Researcher: Which surface does the binder cover on this chalcone isomerase domain-containing protein from Alteromonadaceae?

The target is MTSLKIILLSAVIFMSVGKSANASESQSFIDNYLQSPQVIGESRLKVLFWNVYDAKLYAPQGEFSSEGAYALSLTYLRDFEGESIASRSIDEMRDQGFSDEVKLAEWFELMKGMFPDVKEKQNITGVRSSDGTSHFYIDGEKLGSIEDKEFSAMFFGIWLNEETSQPKMRKQLLGMN

The starting minibinder is QHNLSLSEMQKELKYLSSMFRLLQDFLENNKNGKHFGDGEEGEADLEEIEAEMEMIQEKMEKLMEAMAAQ

This is the structural model for those sequences.
């Protein structure tokens, strides 16, 4: 009786705290990196009729600079394994013309160790701070950071570089058209 | 597609490769019994995913042939 009562009370407490997370409202951490962050564009990644994720690009005072601070926030519309997110990111970097396989292997291990499995409606946000460091969050909780300007350029370049595999998404994220 | 420049063909190949990789992930998730939850999108059909991957692969092969002829 005593152990069952304790277990039930603990489960209720944890469930109540977890329920309070309006995941979209947990974006307040972006204010730590960007002055007066504003969404300058948003886009949905689709394959045929399947929705993959919604993306939003934040810029300080609404003014984007590729060499400045910004944040890219992805809300997943399907489940993905964290390792698959890491592996696909590496494939996209190769497609941009990055050819240093030693670096790619190092970056893969960093992302594999950092990215959890994601479920539908969970959010992963990448923040580029002004020093070129990449900071990653899931549902407002920090996953880690990668202090490598080259990584930052290649990773966020997946969406924002002119060589992106998704030129329509890039235009929408940057508020073009 | 022989009206495309080499640069345009390279961009199309990147797009198709990215889409092919996403569809591979969809197949793996469905085979593992993972749930696809999307309130506005219906459940993916494995046969439709496989058909689209086959079409993309054919387009990529033809595109690579055209690029090699440059």
């Amino acid at each position: 009786m005593t152990s069952l009562k304790i277990i039930l009370l603990s489960a209720v407490i944890f469930m109540s705290v977890g329920k309070s997370a309006n995941a979209s409202e947990s974006q307040s951490f972006i204010d730590n990196y960007l002055q007066s962050p504003q969404v300058i564009g948003e886009s949905r990644l689709k394959v045929l009729f399947w929705n993959v994720y919604d993306a939003k690009l934040y810029a300080p005072q609404g003014e984007f600079s590729s060499e400045g601070a910004y944040a890219l926030s992805l809300t997943y519309l399907r489940d993905f394994e964290g390792e698959s997110i890491a592996s696909r990111s590496i494939d996209e970097m190769r497609d941009q013309g990055f050819s240093d396989e030693v670096k790619l292997a190092e970056w893969f291990e960093l992302m594999k160790g950092m990215f959890p499995d994601v479920k539908e409606k969970q959010n992963i946000t990448g923040v580029r701070s002004s020093d070129g460091t990449s900071h990653f969050y899931i549902d407002g909780e920090k996953l880690g950071s990668i202090e490598d300007k080259e990584f930052s350029a290649m990773f966020f370049g997946i969406w924002l570089n002119e060589e992106t595999s998704q030129p329509k998404m890039r235009k929408q994220l940057l508020g073009m058209n | 597609q022989h009206n495309l420049s080499l640069s345009e063909m390279q961009k199309e190949l990147k797009y198709l490769s990215s889409m092919f990789r996403l569809l591979q992930d969809f197949l793996e998730n469905n085979k593992n019994g993972k749930h696809f939850g999307d309130g506005e999108e219906g459940e993916a059909d494995l046969e439709e995913i496989e058909a689209e991957m086959e079409m993309i692969q054919e387009k990529m092969e033809k595109l690579m042939e055209a690029m090699a002829a440059q």

Modeller: It covers a hydrophobic patch around the target's V47, W50 and F80, bordered by charged helix residues and polar loops. All structures and outcomes here are model predictions, plausible but untested. Positions refer to the binder, while named residues such as W50 belong to the target.

Researcher: What about D to N at position 25, F to M at 26, E to K at 48 and E to R at 52?

Modeller: This variant is predicted to be strongly deleterious. The original side chains touch the target's F80, R78 and L48 to W50 stretch, but the variant has no reliable placement, so no single replacement can be blamed.

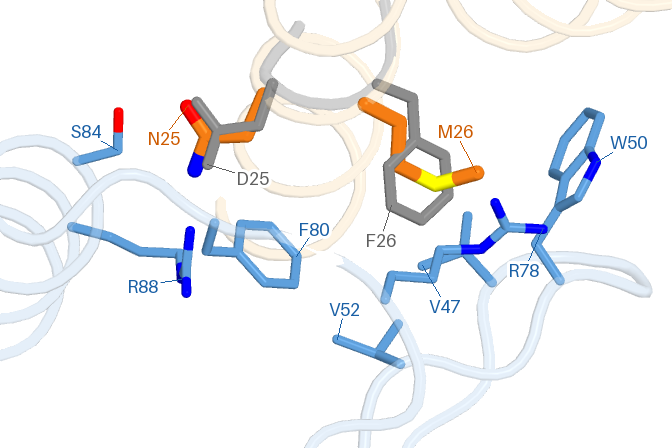
The replacements at 25 and 26 on the earlier pose near W50 and F80, with old side chains gray, new ones orange and target residues blue. In every panel, a dashed line is a polar contact in that particular model; the description keeps to bonds found in a majority of the models.

Researcher: And F to T at position 26, E to R at 41, I to R at 49 and E to A at 52?

Modeller: It scores far below the template, the best design so far. Its placement is uncertain, perhaps because small threonine and charged arginine poorly replace the hydrophobic cover on W50.

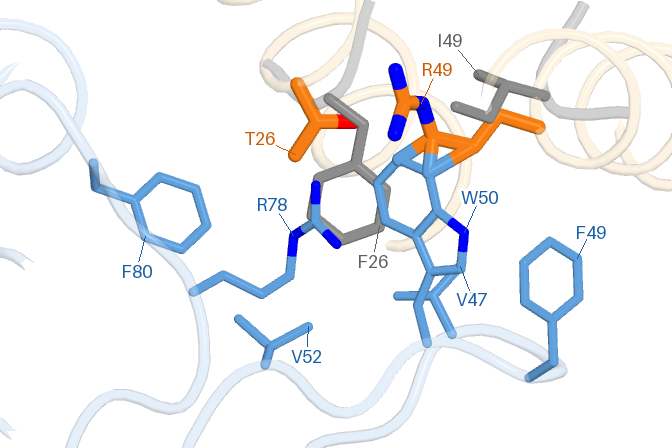
The replacements at 26 and 49 near W50 and F80.

Researcher: R to L at position 21, D to I at 38, E to P at 41 and A to G at 44?

Modeller: The modelled interaction gets much weaker. No dependable arrangement emerges. Leucine cannot keep the salt bridge to D91, and proline and glycine may destabilize the second helix.

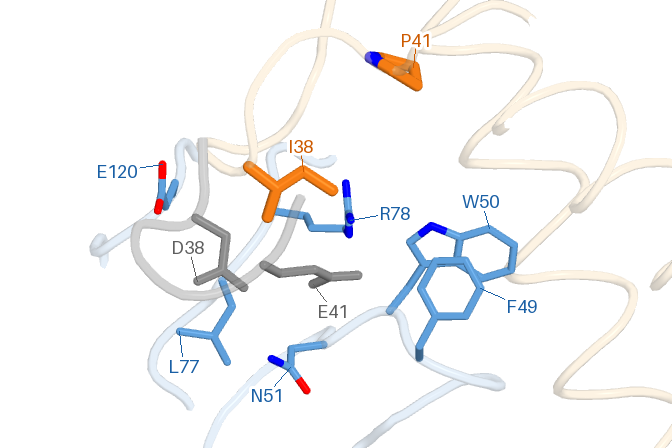
The replacements at 38 and 41 on the earlier pose near R78 and E120.

Researcher: G to K at positions 37 and 39, E to Y at 41 and E to F at 48?

Modeller: These are predicted to be very harmful. The original glycines graze E120 and position 48 rests on F49 and W50. The larger side chains might not fit, but the variant's placement is too uncertain to tell.

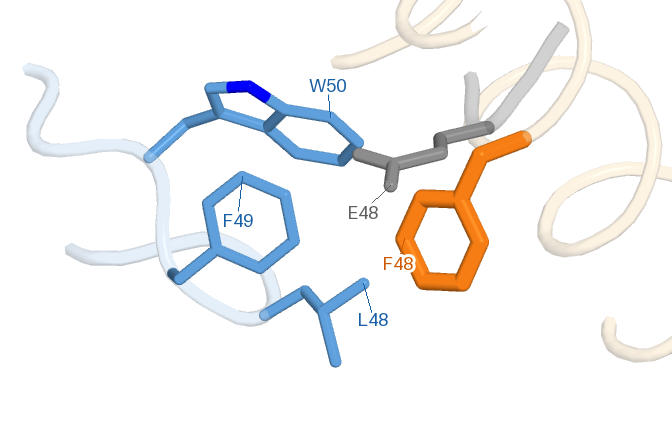
E to F at 48 on the earlier pose near F49 and W50.

Researcher: K to R at position 14 with D to S at 38?

Modeller: The pair is predicted to be neutral. Arginine keeps the hydrogen bond to E163's backbone but loses the salt bridge. Serine gives up a backbone hydrogen bond to E120 while removing a like charge beside it, possibly an even trade.

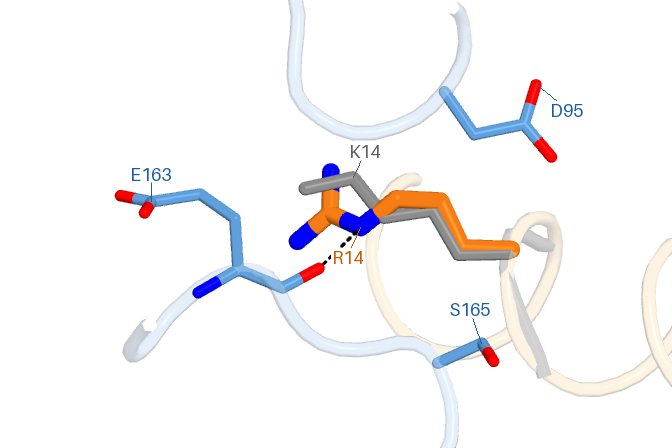
K to R at 14 near D95 and E163.

Researcher: Y to F at position 15?

Modeller: This is predicted to weaken binding greatly. Tyrosine lies against Q166, and without its hydroxyl the binder has no clear placement. Polarity may matter here, though the contacts don't explain so large an effect.

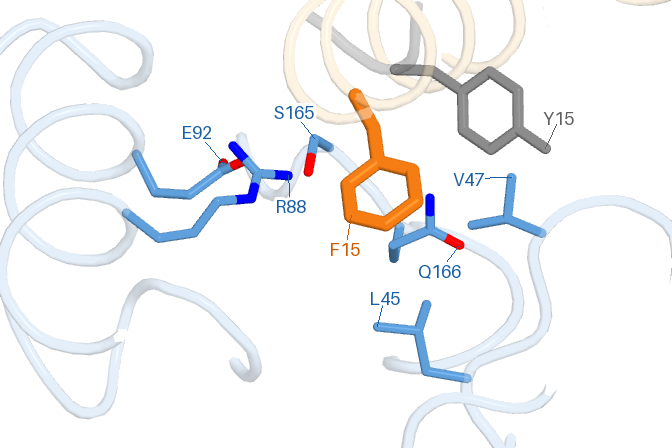
Y to F at 15 near S165 and Q166.

Researcher: F to M at position 26 alone?

Modeller: It is predicted to be beneficial and becomes the template. Methionine touches the same W50, R78 and F80, so its flexibility may simply allow a better fit. It was therefore probably not the sole problem in the first variant.

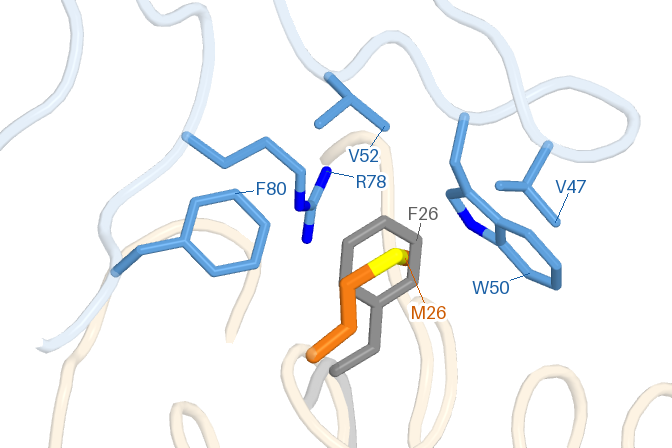
F to M at 26 near W50, R78 and F80.

Researcher: R to K at position 21 with N to D at 29?

Modeller: The variant scores far below the template. In this template, arginine pairs with D91, E92 and D95, whereas lysine pairs only with D95. Aspartate loses the hydrogen bond to D79's backbone and puts negative charge near E81. Either could be costly.

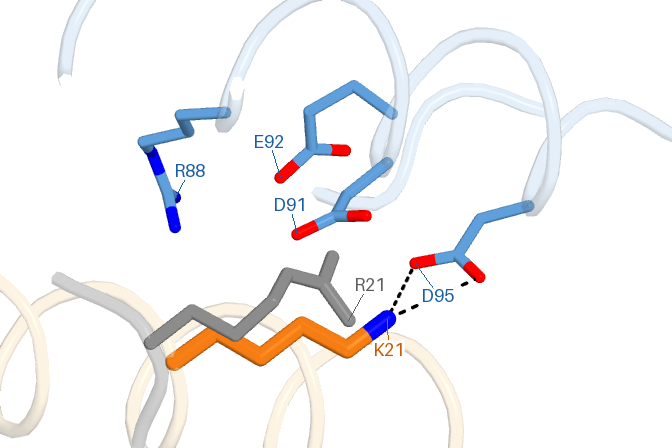
R to K at 21 near D91, E92 and D95.

Researcher: Y to N at position 15?

Modeller: The modelled interaction becomes much weaker. Asparagine hydrogen bonds to Q166 instead of packing against it, and position 14 trades packing on D95 for a backbone hydrogen bond. Polarity alone apparently cannot replace tyrosine in this setting.

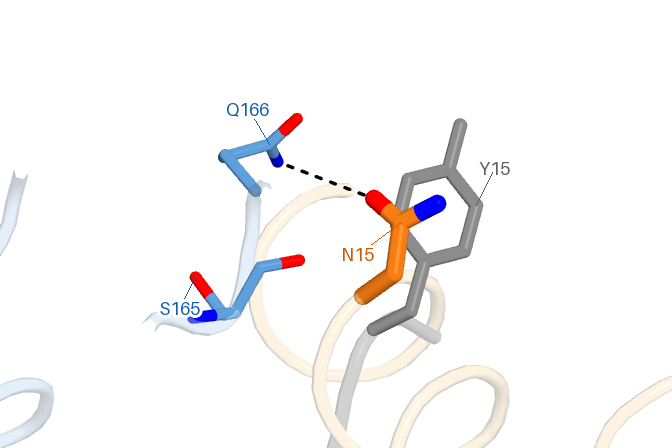
Y to N at 15 near S165 and Q166.

Researcher: K to R at position 14 by itself?

Modeller: It is predicted to be harmless, with no real gain. Arginine loses the E163 salt bridge and S165 contact but still reaches D95 and E163's backbone, so either long, basic side chain seems adequate.

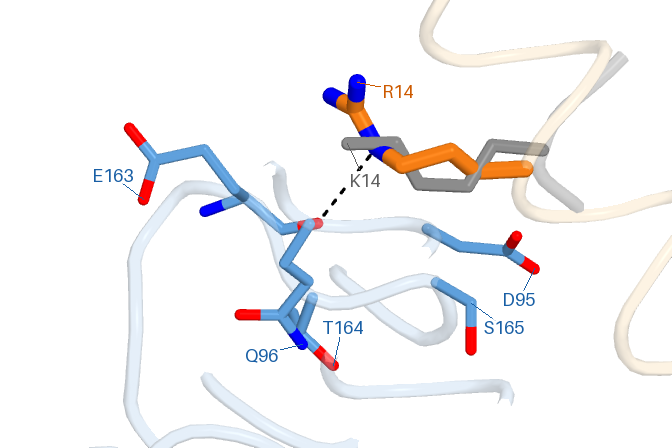
K to R at 14 near D95, E163 and S165.

Researcher: D to S at position 25 with I to A at 49?

Modeller: This scores level with the template, which stays. Serine loses a salt bridge to R88, but position 18 gains hydrogen bonds to that residue, perhaps compensating. Alanine still reaches W50.

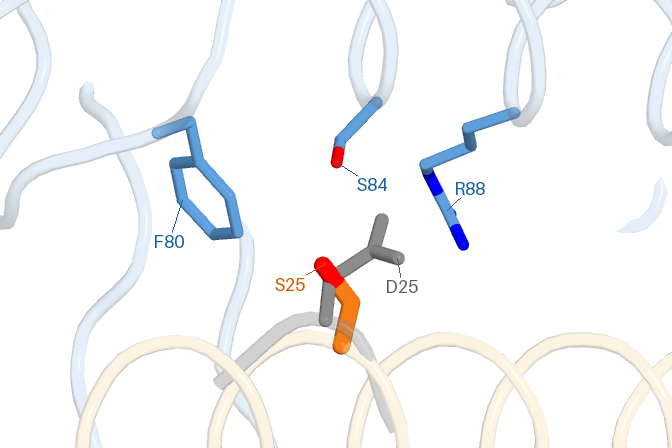
D to S at 25 near F80 and R88.

Researcher: E to K at position 52?

Modeller: The reversal is predicted to be harmful. Lysine keeps L48 and adds F49, while the binder shifts and position 25 hydrogen bonds to S84. These added contacts don't explain the decline.

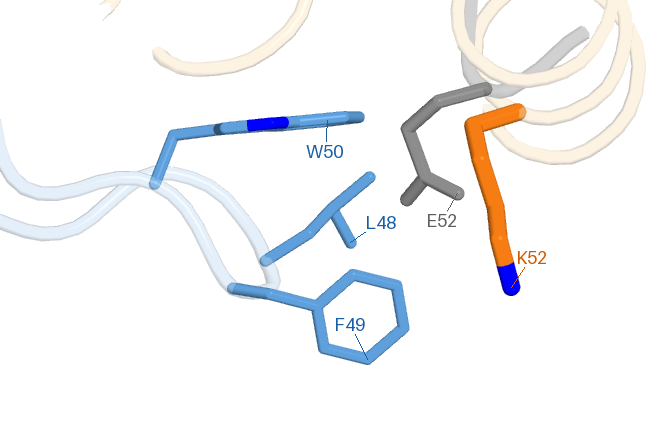
E to K at 52 near L48 and F49.

Researcher: K to R at position 14, Y to N at 15, M to N at 19 and E to H at 28?

Modeller: Together they are predicted to strengthen binding, and all are carried forward. Arginine adds Q96, and position 15 hydrogen bonds to S165's backbone. Position 19 keeps V47 and gains a hydrogen bond to Q166, while position 28, previously free, gains one to E81. Since the first two replacements were neutral and deleterious alone, the benefit probably involves the others or the combination.

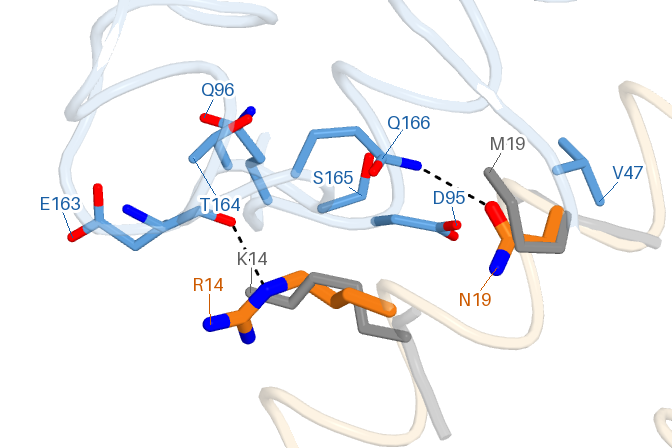
The replacements at 14 and 19 near V47, E163 and Q166.

Researcher: L to M at position 23, D to S at 25, E to K at 48 and E to I at 52?

Modeller: The set is predicted to be highly deleterious. Methionine keeps V47 and W50, but serine loses R88, and positions 48 and 52 leave W50. The binder shifts and loses hydrogen bonds to D79 and E81. Serine was tolerated earlier, so it may not be the cause.

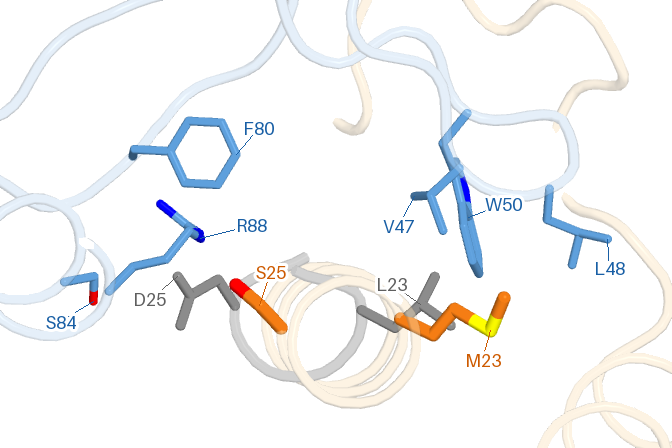
The replacements at 23 and 25 near V47, W50 and R88.

Researcher: R to L at position 14, N to S at 15, N to A at 19 and L to I at 22?

Modeller: The modelled interaction gets weaker. Isoleucine adds V52, but the other replacements lose hydrogen bonds to E163, S165 and Q166, suggesting that this loop favors polar partners with enough reach.

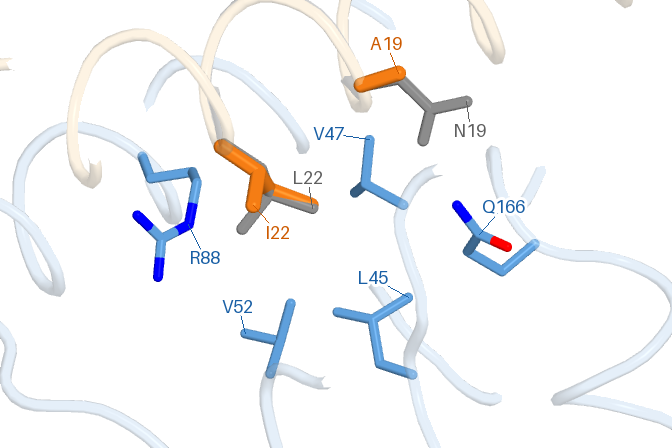
The replacements at 19 and 22 near V47, V52 and Q166.

Researcher: S to T at position 17, D to E at 25, N to H at 29 and N to P at 32?

Modeller: This scores below the template. Glutamate keeps the R88 salt bridge and adds a hydrogen bond to S84, but histidine loses D79's backbone and position 21 loses its E92 salt bridge. Those losses may outweigh the gains, and proline could also strain the helix end.

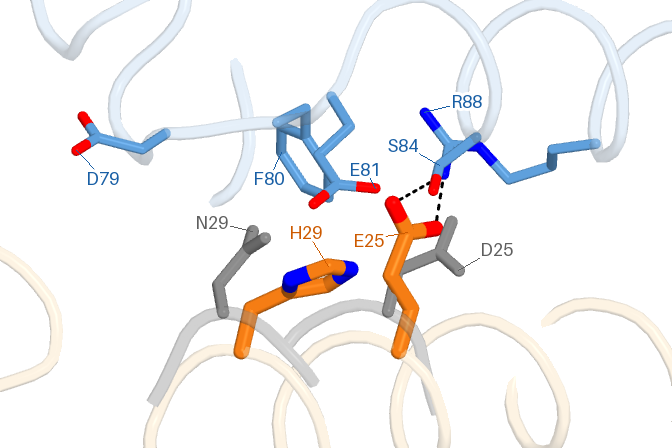
The replacements at 25 and 29 near D79 and R88.

Researcher: L to I at position 22 with G to L at 42?

Modeller: The pair is predicted to be helpful and joins the template. Isoleucine trades L45 for V52, and leucine reaches W50 where glycine made no lasting contact. Positions 38 and 41 take over from 48 and 49 on W50, and 38 forms a salt bridge with R78. Better burial of the tryptophan is plausible, though neither replacement is tested alone.

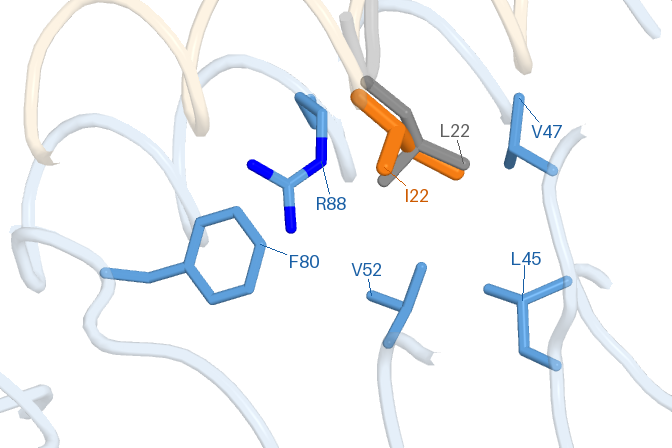
L to I at 22 near V47, V52 and R88.

Researcher: E to K at position 41 with I to Y at 49?

Modeller: These are predicted to weaken binding. Tyrosine moves from isoleucine's contact with L48 to W50 and R78, but the binder shifts. Positions 38 and 41 leave W50, and 35 loses R78 and E120, so the ring may displace a better arrangement.

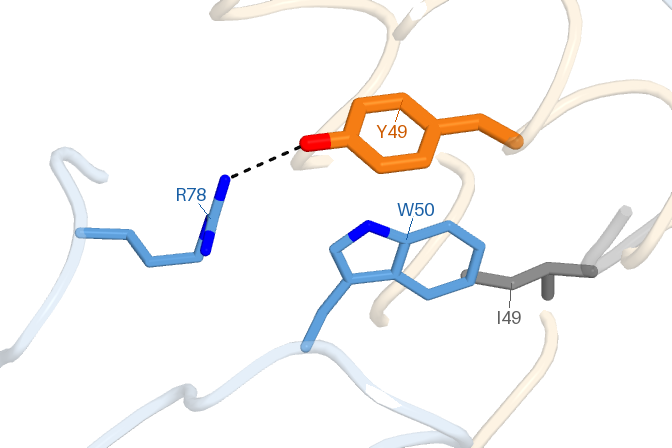
I to Y at 49 near W50 and R78, with the old binder on the new pose.

Researcher: Which design comes out best?

Modeller: The template with leucine at 42 scores far above the start and has a confidently predicted interface.

Its sequence is QHNLSLSEMQKELRNLSSNFRILQDMLHNNKNGKHFGDGEELEADLEEIEAEMEMIQEKMEKLMEAMAAQ

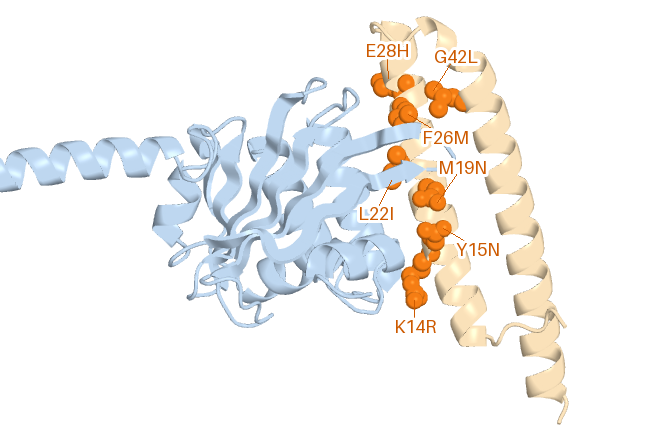
The final complex, with the target pale blue, the binder pale orange and replaced side chains as orange spheres.

Researcher: What does this target want from a binder?

Modeller: The predictions favor hydrophobic side chains over the target's V47, V52, W50 and F80: isoleucine at 22, leucine at 23 and 42, and methionine at 26. Around them, they favor arginine at 21 for D91 and D95, a long basic residue at 14, and hydrogen bonders at 15, 19, 28 and 29 for the loops. Aspartates at 25 and 38 complement R88 and R78, though each proved dispensable in an earlier template. Much of this evidence comes from grouped replacements.

The predictions disfavor replacing tyrosine at 15 with phenylalanine or asparagine alone, and placing lysine at 52. Less certainly, they argue against negative charge near E81, shortening the side chains facing S165 and Q166, and proline in the helices.